The starting design was a nanobody of 125 residues, modelled against the helical face of a histidine kinase from Catenovulum, or possibly just one domain of that protein. Every structure and outcome described here was computed, and none rests on a binding measurement. Residues are numbered sequentially along each chain, with no antibody numbering scheme.

Target sequence: MVIDKADALERLAGNEQLFVMLVNKFTDQYKNSTQEVANLVSSGQLKDAAVLVHSIKGAAGNLSMIELYNHAKALEAELRAENTAVDSMLTDFSQALQAVIDETSSW

Starting nanobody: EVQLQASGGGFVQPGGSLRLSCAASGYIFGFHYMGWFRQAPGKEREFVSAISLDDDSYTYYADSVKGRFTISRDNSKNTVYLQMNSLRAEDTATYYCAPVIFIGGTVIAISYDYWGQGTQVTVSS

Computed backbone of the complex, before any changes:
């Protein structure tokens, strides 16, 4: 499930206008984040990459972007362990982020 | 239904210390950050500090409190703490805890129904 809207709205006390605003703010802020994470990893800045992925994980979790949250969690764990062999996880993270953007483009 | 109870406020002289507690009752699964906010009379509510609630312990502080305040958590008690040292008159406010979302460094408090009455901190000579 790309976004569990009912779960997110329970957390937001049913405020649908706030939810839509937060989702739009999320996609506007993070639309290029796959490239930014990849650049940080390739330059050896794994702590900075982990911080960025952590921020996306937290926001995705609060907005019930389930697949993105899970892929961000897995990717963050490897980056905090300073593992550079993350190409497949970065691809999964990228696809999950794009799925959120695509799902919410008509909102 | 999450209920948040802020406590631990009081009267203290400048340079003193206080420790605030924010106890959550109910289920807070899905809230990945808990934050402290404060509001002085006649001012807008402002962000103070936040901490991640997952396995990682990322912390965030407003510039005005960095180095003086420390946020921490005890997940076994579902509680977040704010240790306030070197208190100043400008720290006088009602302090509130709330779940938060960070989007691009912007903090957004969630769930206005959960804020409660807050706890008063008064710093005066």
């Amino acid at each position: 499930m790309v976004i569990d809207k009912a779960d997110a709205l329970e957390r937001l006390a049913g405020n649908e206008q706030l939810f839509v605003m937060l989702v739009n703010k999320f996609t506007d802020q993070y639309k290029n984040s796959t490239q930014e994470v990849a650049n940080l990893v390739s330059s050896g800045q794994l702590k900075d990459a982990a911080v960025l992925v952590h921020s996306i994980k937290g926001a995705a979790g609060n907005l019930s972007m389930i697949e993105l949250y899970n892929h961000a969690k897995a990717l963050e764990a490897e980056l905090r362990a300073e593992n550079t062999a993350v190409d497949s996880m970065l691809t999964d993270f990228s696809q999950a982020l794009q799925a959120v953007i695509d799902e919410t483009s008509s909102w | 239904e999450v209920q948040l109870q802020a406590s631990g406020g009081g009267f203290v002289q400048p340079g003193g210390s206080l420790r605030l507690s924010c106890a959550a009752s109910g289920y807070i699964f899905g809230f990945h950050y808990m934050g402290w906010f404060r509001q002085a009379p006649g001012k807008e509510r402002e962000f103070v500090s936040a901490i991640s609630l997952d396995d990682d312990s990322y912390t965030y502080y407003a510039d005005s409190v960095k180095g003086r305040f420390t946020i921490s958590r005890d997940n076994s008690k579902n509680t977040v703490y704010l240790q306030m040292n070197s208190l100043r008159a400008e720290d006088t406010a009602t302090y509130y805890c709330a779940p938060v979302i960070f989007i691009g460094g912007t903090v957004i408090a969630i769930s206005y129904d959960y804020w409660g009455q807050g706890t008063q901190v008064t710093v005066s000579s």

All three binder loops reached the target. In CDR1, F31 lay against target R11, H32 covered target G58, G61, N62 and Y69, and Y33 hydrogen-bonded to target H54. In CDR2, D54 and D56 formed salt bridges with target K57, D56 also paired with target R80, and Y58 rested on target H54. CDR3 supplied a largely nonpolar surface, with I101 on target N62, I103 and I108 around target L22 and K25, and I110 on target L12. The backbones of binder V100 and G104 hydrogen-bonded to target N62 and Y30, respectively.

The first design made the CDR1 change H32Q, and the calculation was indifferent to it. Glutamine kept the histidine's packing on target G58, G61 and N62 and its backbone hydrogen bond to N62, but lost target Y69. Elsewhere, binder G30 gained a backbone bond to target R11, while binder T106 left target K25. These small exchanges may have cancelled, and the starting design remained the current lead.

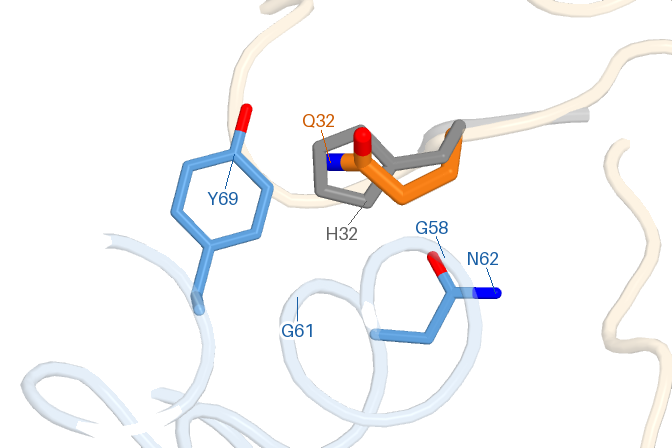
H32Q beside target G58, G61, N62 and Y69, with the old side chain in gray, the new one in orange and target residues in blue. These views use one predicted model apiece and draw its polar contacts as dashes; the description keeps to bonds found in a majority of the models.

Y58K, in CDR2, was disfavored by the calculation. The tyrosine had packed on target H54 and hydrogen-bonded to target E76, whereas lysine found no lasting partner. Binder D56 also lost its salt bridge to target R80. A lysine might have been expected to pair with E76, but its flexible chain apparently could not replace a ring lying against a histidine.

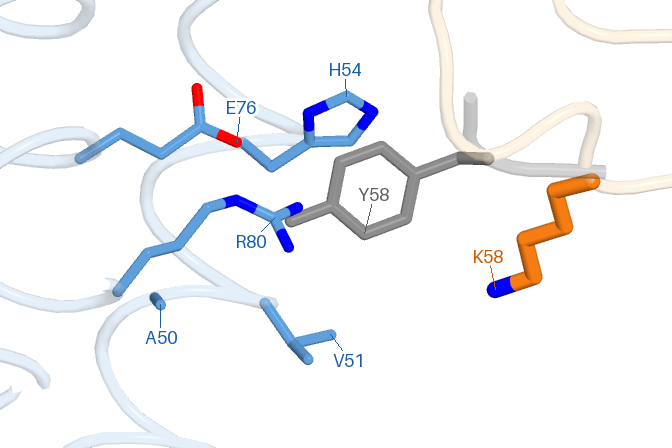
Y58K with target A50, V51, H54, E76 and R80.

Y58W, at the same position, was neither favored nor disfavored. Tryptophan packed on target V51 and H54 and hydrogen-bonded to H54 and E76, although the bridge from binder D56 to target R80 again disappeared. Since lysine and tryptophan both lost that bridge, the difference between them probably lay in keeping an aromatic ring on H54. The current lead kept its tyrosine.

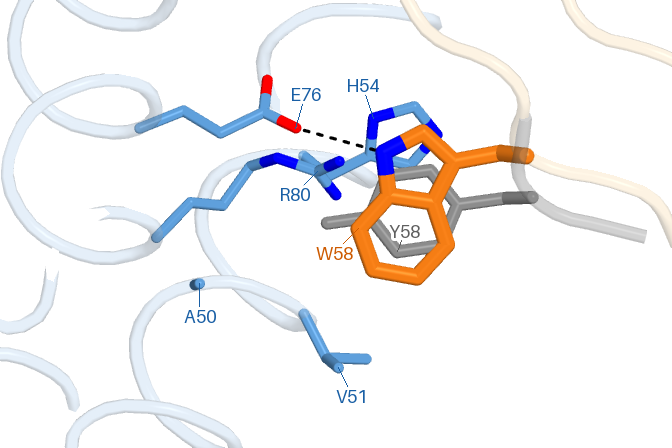
Y58W with target A50, V51, H54, E76 and R80.

The next design combined Y33R, Y58E and F102R, one change in each loop, and the calculation disfavored it. Binder R33 only grazed the target, losing the tyrosine's hydrogen bond to H54. Binder E58 hydrogen-bonded to that histidine but no longer packed on it or bonded to target E76. Binder R102, like the phenylalanine before it, made little contact. Removing both rings near H54 is a plausible cause, though the changes were not separated.

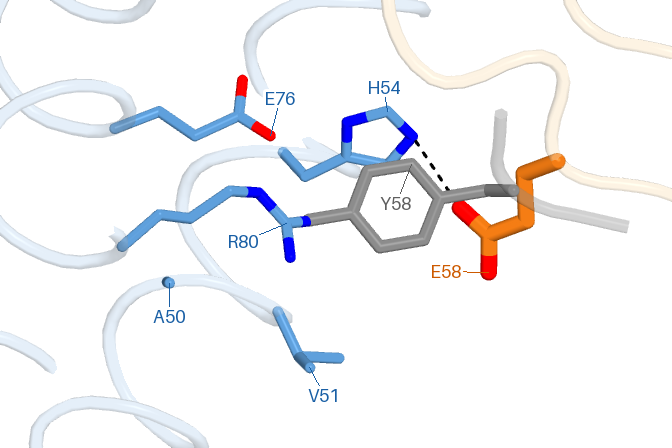
Y58E with target A50, V51, H54, E76 and R80.

F31Y, F102M and I103F together were also disfavored. Binder Y31 still lay on target R11, and M102 merely brushed target N62. Binder F103 kept target L22 and K25 and exchanged Q29 for F26 and A59, while neighboring G104 lost its backbone hydrogen bond to target Y30. The bulkier ring may have displaced the tip of CDR3, so that new packing came at the expense of a backbone anchor.

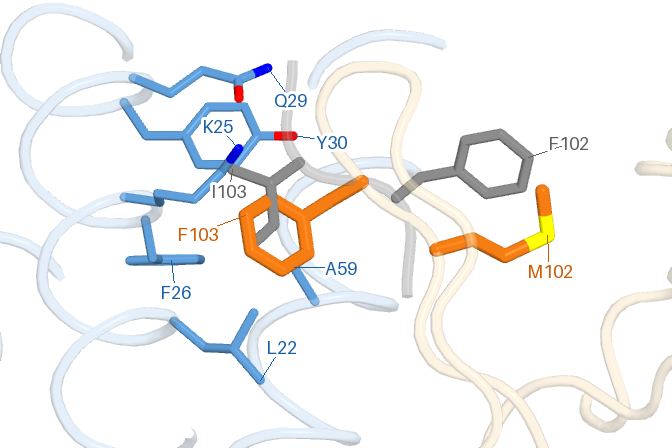
I103F and F102M with target L22, K25, F26, Q29, Y30 and A59.

A design carrying G30R, T106D and I110M was favored by the calculation. Binder G30 had scarcely reached the target, but arginine formed salt bridges with target D7 and E10 and a backbone hydrogen bond to R11, despite sharing that residue's positive charge. Binder D106 added a salt bridge to the existing packing on target K25. Binder M110, longer and more flexible than isoleucine, spread from target L12 to R11 and N62. Each change suited its surroundings chemically, but none can be credited alone. All three entered the current lead, in which binder D56 had lost target R80 and gained a hydrogen bond to target H54.

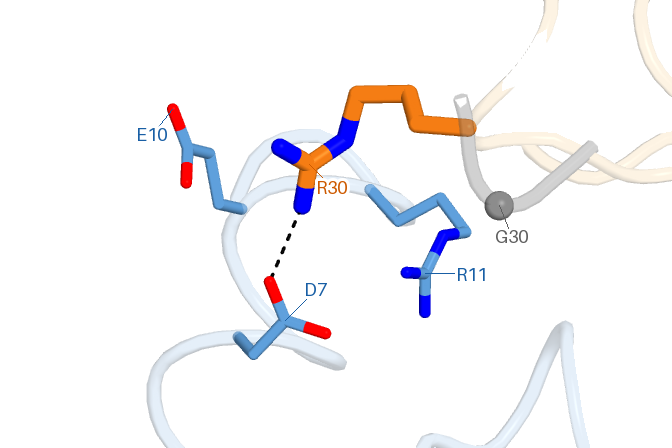
G30R with target D7, E10 and R11.

H32Q was then tried on this new background and left the prediction about where it was. Glutamine traded target Y69 for G58 and made a backbone hydrogen bond to N62. Meanwhile, binder F31 lost its own backbone bond to N62, Y33 left target G58, and D56 lost target H54. Contacts seemed mostly to have been redistributed, and the histidine stayed.

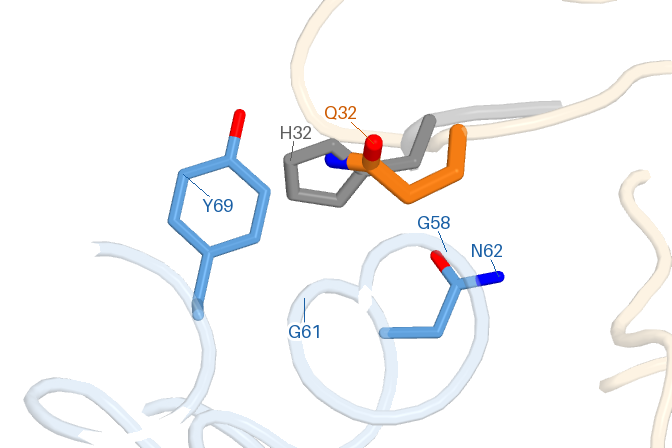
H32Q with target G58, G61, N62 and Y69.

The calculation favored the single CDR3 change F102I. Neither side chain did much at the interface: phenylalanine skimmed target Y30, S55 and A59, and isoleucine skimmed Y30 and A59. The new contact came next door, where binder I103 now packed on target Y30. A smaller, branched residue may have let the loop settle more closely, although the contacts only hint at this. I102 was carried into the current lead.

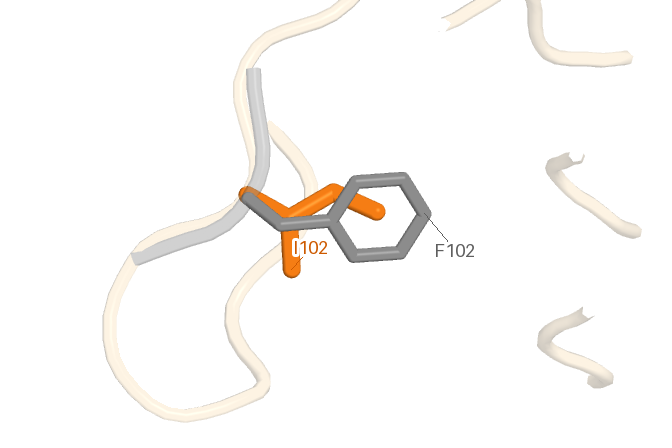
F102I, with no target residue close enough to be drawn.

Y58S, I101L and I108V, made together, were strongly disfavored. Binder S58 still touched target H54 but lost V51, and binder V108 kept target L22 but lost K25. Binder L101 met the same target residues as the isoleucine had, namely L22, A59, N62 and L63. Shortening two side chains probably thinned the packing, and leucine's different branching may have fitted less well. Still, the lost contacts seem modest for so large a setback.

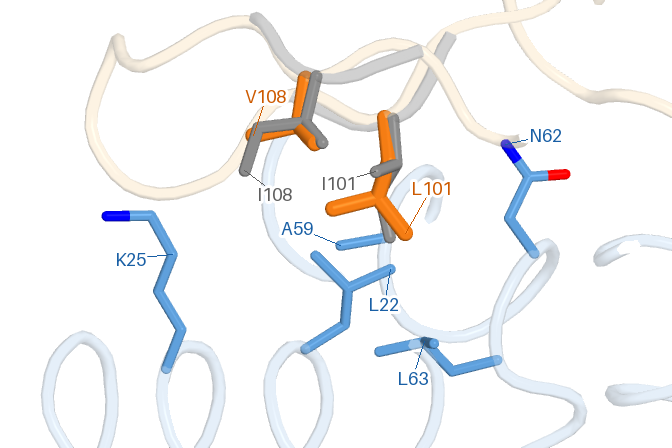
I101L and I108V with target L22, K25, A59, N62 and L63.

With S52R in CDR2, the calculation disfavored the design. The serine had been only marginally in contact with target H54. Arginine packed on that histidine but brought a positive charge close to target K57. Repulsion likely outweighed the added packing, in a region where the binder otherwise presented aspartates.

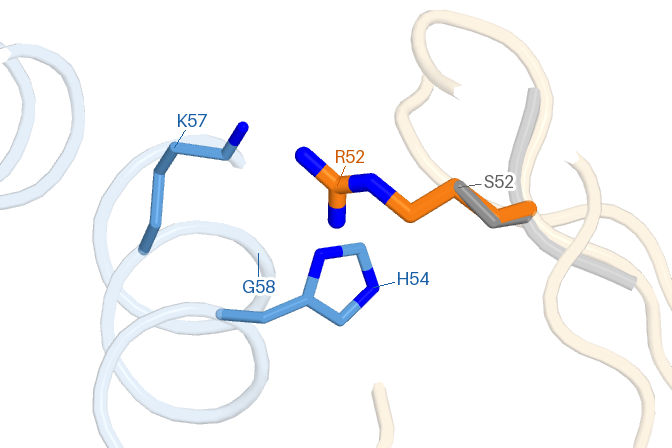
S52R with target H54, K57 and G58.

The combination of F31K, I101Y and I103Q was heavily disfavored. No reliable binding arrangement emerged, so the new residues had no contacts to interpret. In the current lead, binder F31 lay on target R11, I101 sat among target L22, A59, N62 and L63, and I103 met target L22, K25, F26, Q29 and Y30. A positive charge beside R11, a large ring in a snug site and a polar amide on a largely nonpolar patch could each have contributed.

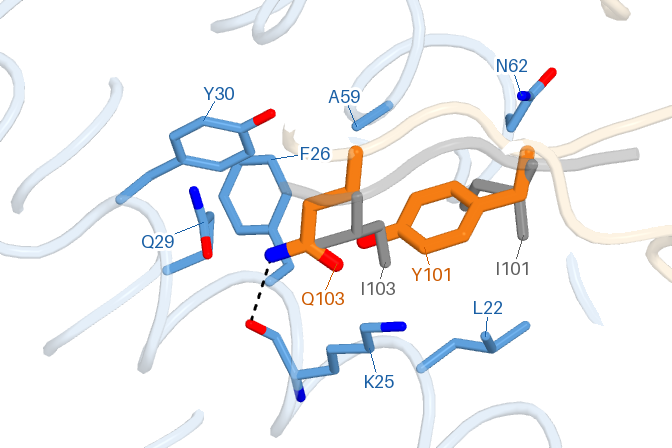
I103Q and I101Y with target L22, K25, F26, Q29, Y30, A59 and N62.

R30N, D56G and D106S came out about even with the current lead. Binder N30 kept the backbone bond to target R11 but lost the salt bridges to D7 and E10. Binder S106 gave up the bridge to target K25. Binder G56 lost the bridge to target R80 seen in the current lead, while escaping the like charge of target E76. Exposed salt bridges often contribute little because water competes for the charges, and relief from repulsion may have offset some loss. These changes were not kept.

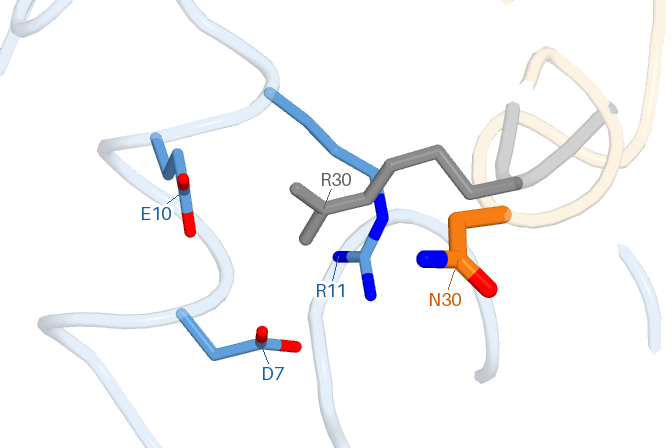
R30N with target D7, E10 and R11.

D55T made no appreciable difference to the calculation. Neither aspartate nor threonine at this CDR2 position held a stable contact with the target, which fits the unchanged outcome. The current lead retained D55.

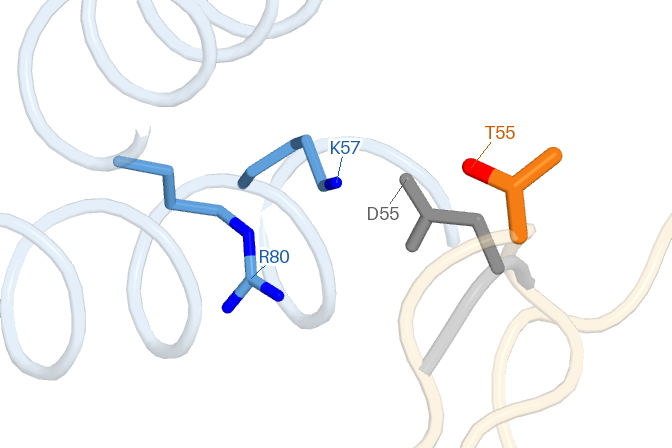
D55T with target K57 and R80.

H32Q returned alongside S57G and Y112D, and this design was favored. Binder Q32 again exchanged target Y69 for G58 and made the backbone bond to N62. Binder positions 57 and 112 had no persistent target contact before or after, though binder D56 gained a backbone hydrogen bond to target R80. H32Q alone had twice been neutral, so the gain may have involved loop shape, perhaps through glycine's flexibility in CDR2. The contacts did not settle this, and all three changes joined the current lead.

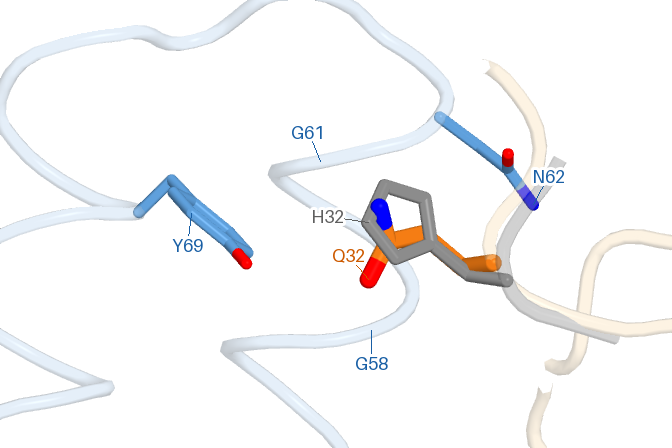
H32Q with target G58, G61, N62 and Y69.

The calculation strongly disfavored Y33S, D106V and Y114F in combination. Binder S33 bonded to target N62 instead of reaching H54 and G58, and V106 lost target K25. Binder F114 packed on target R11 and A13 but lacked the hydroxyl that had bonded to the R11 backbone. Binder R30 also lost its links to target D7, E10 and R11, while binder L53 moved onto target G58 and G61. Such widespread rearrangement suggests that the nanobody had shifted, possibly because the tyrosines had helped position it.

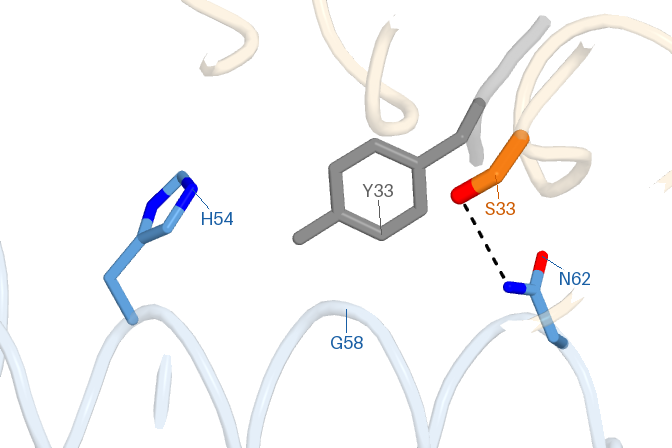
Y33S with target H54, G58 and N62.

Q32H, D56G and I108T together were neither favored nor disfavored. Binder H32 regained target Y69 and lost G58, while the backbone bond to target N62 passed to binder F31. Binder G56 gave up the aspartate's links to target H54, K57 and R80, along with its unfavorable proximity to E76. Binder T108 only grazed target L18 and L22, and framework residue Y60 lost a hydrogen bond to target H54. The contacts do not explain why these losses cost so little. The current lead stood.

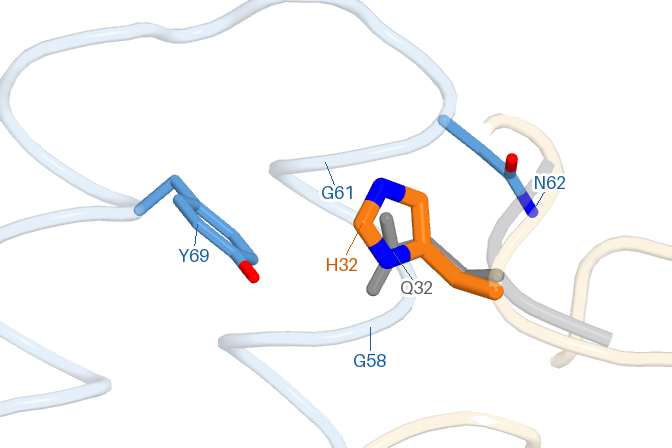
Q32H with target G58, G61, N62 and Y69.

The best design overall carried G30R, H32Q, S57G, F102I, T106D, I110M and Y112D. The calculation favored it by a wide margin over the start and predicted its interface with confidence.

Final nanobody: EVQLQASGGGFVQPGGSLRLSCAASGYIFRFQYMGWFRQAPGKEREFVSAISLDDDGYTYYADSVKGRFTISRDNSKNTVYLQMNSLRAEDTATYYCAPVIIIGGDVIAMSDDYWGQGTQVTVSS

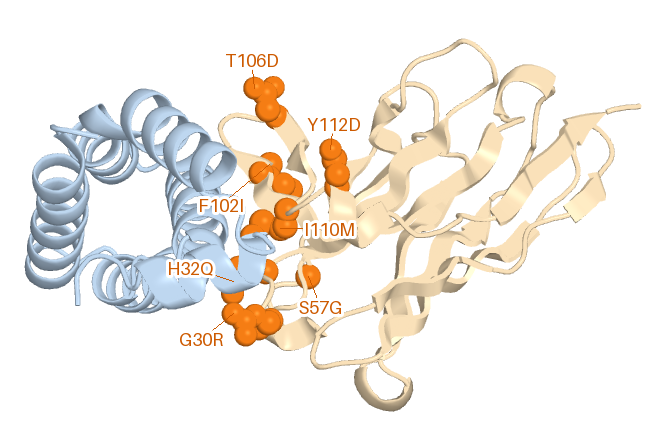
The whole final complex, with the target in pale blue, the binder in pale orange and side chains that differ from the start as orange spheres.

For this target, the predictions favor a nonpolar CDR3 over the surface around target L22, F26, A59 and L63, with isoleucines at binder 101 and 103 and backbone hydrogen bonds to target N62 and Y30. Isoleucine is preferred to phenylalanine at binder 102. Around target H54, they favor aromatic side chains, with tyrosine at binder 33 and tyrosine or tryptophan at 58. Near target R11, the best design used F31, M110 and Y114, although their separate contributions are unknown.

At the edges, arginine at binder 30 and aspartates at 54 and 106 complement the target's charges, but the salt bridges from 30, 56 and 106 could be given up together at little predicted cost. Binder 32 accepts histidine or glutamine, and 55 accepts aspartate or threonine. The predictions argue against a positive charge beside target K57 and against removing the rings around target H54. On the evidence of combined changes only, they also discourage bulky or polar replacements for the central isoleucines at binder 101 and 103.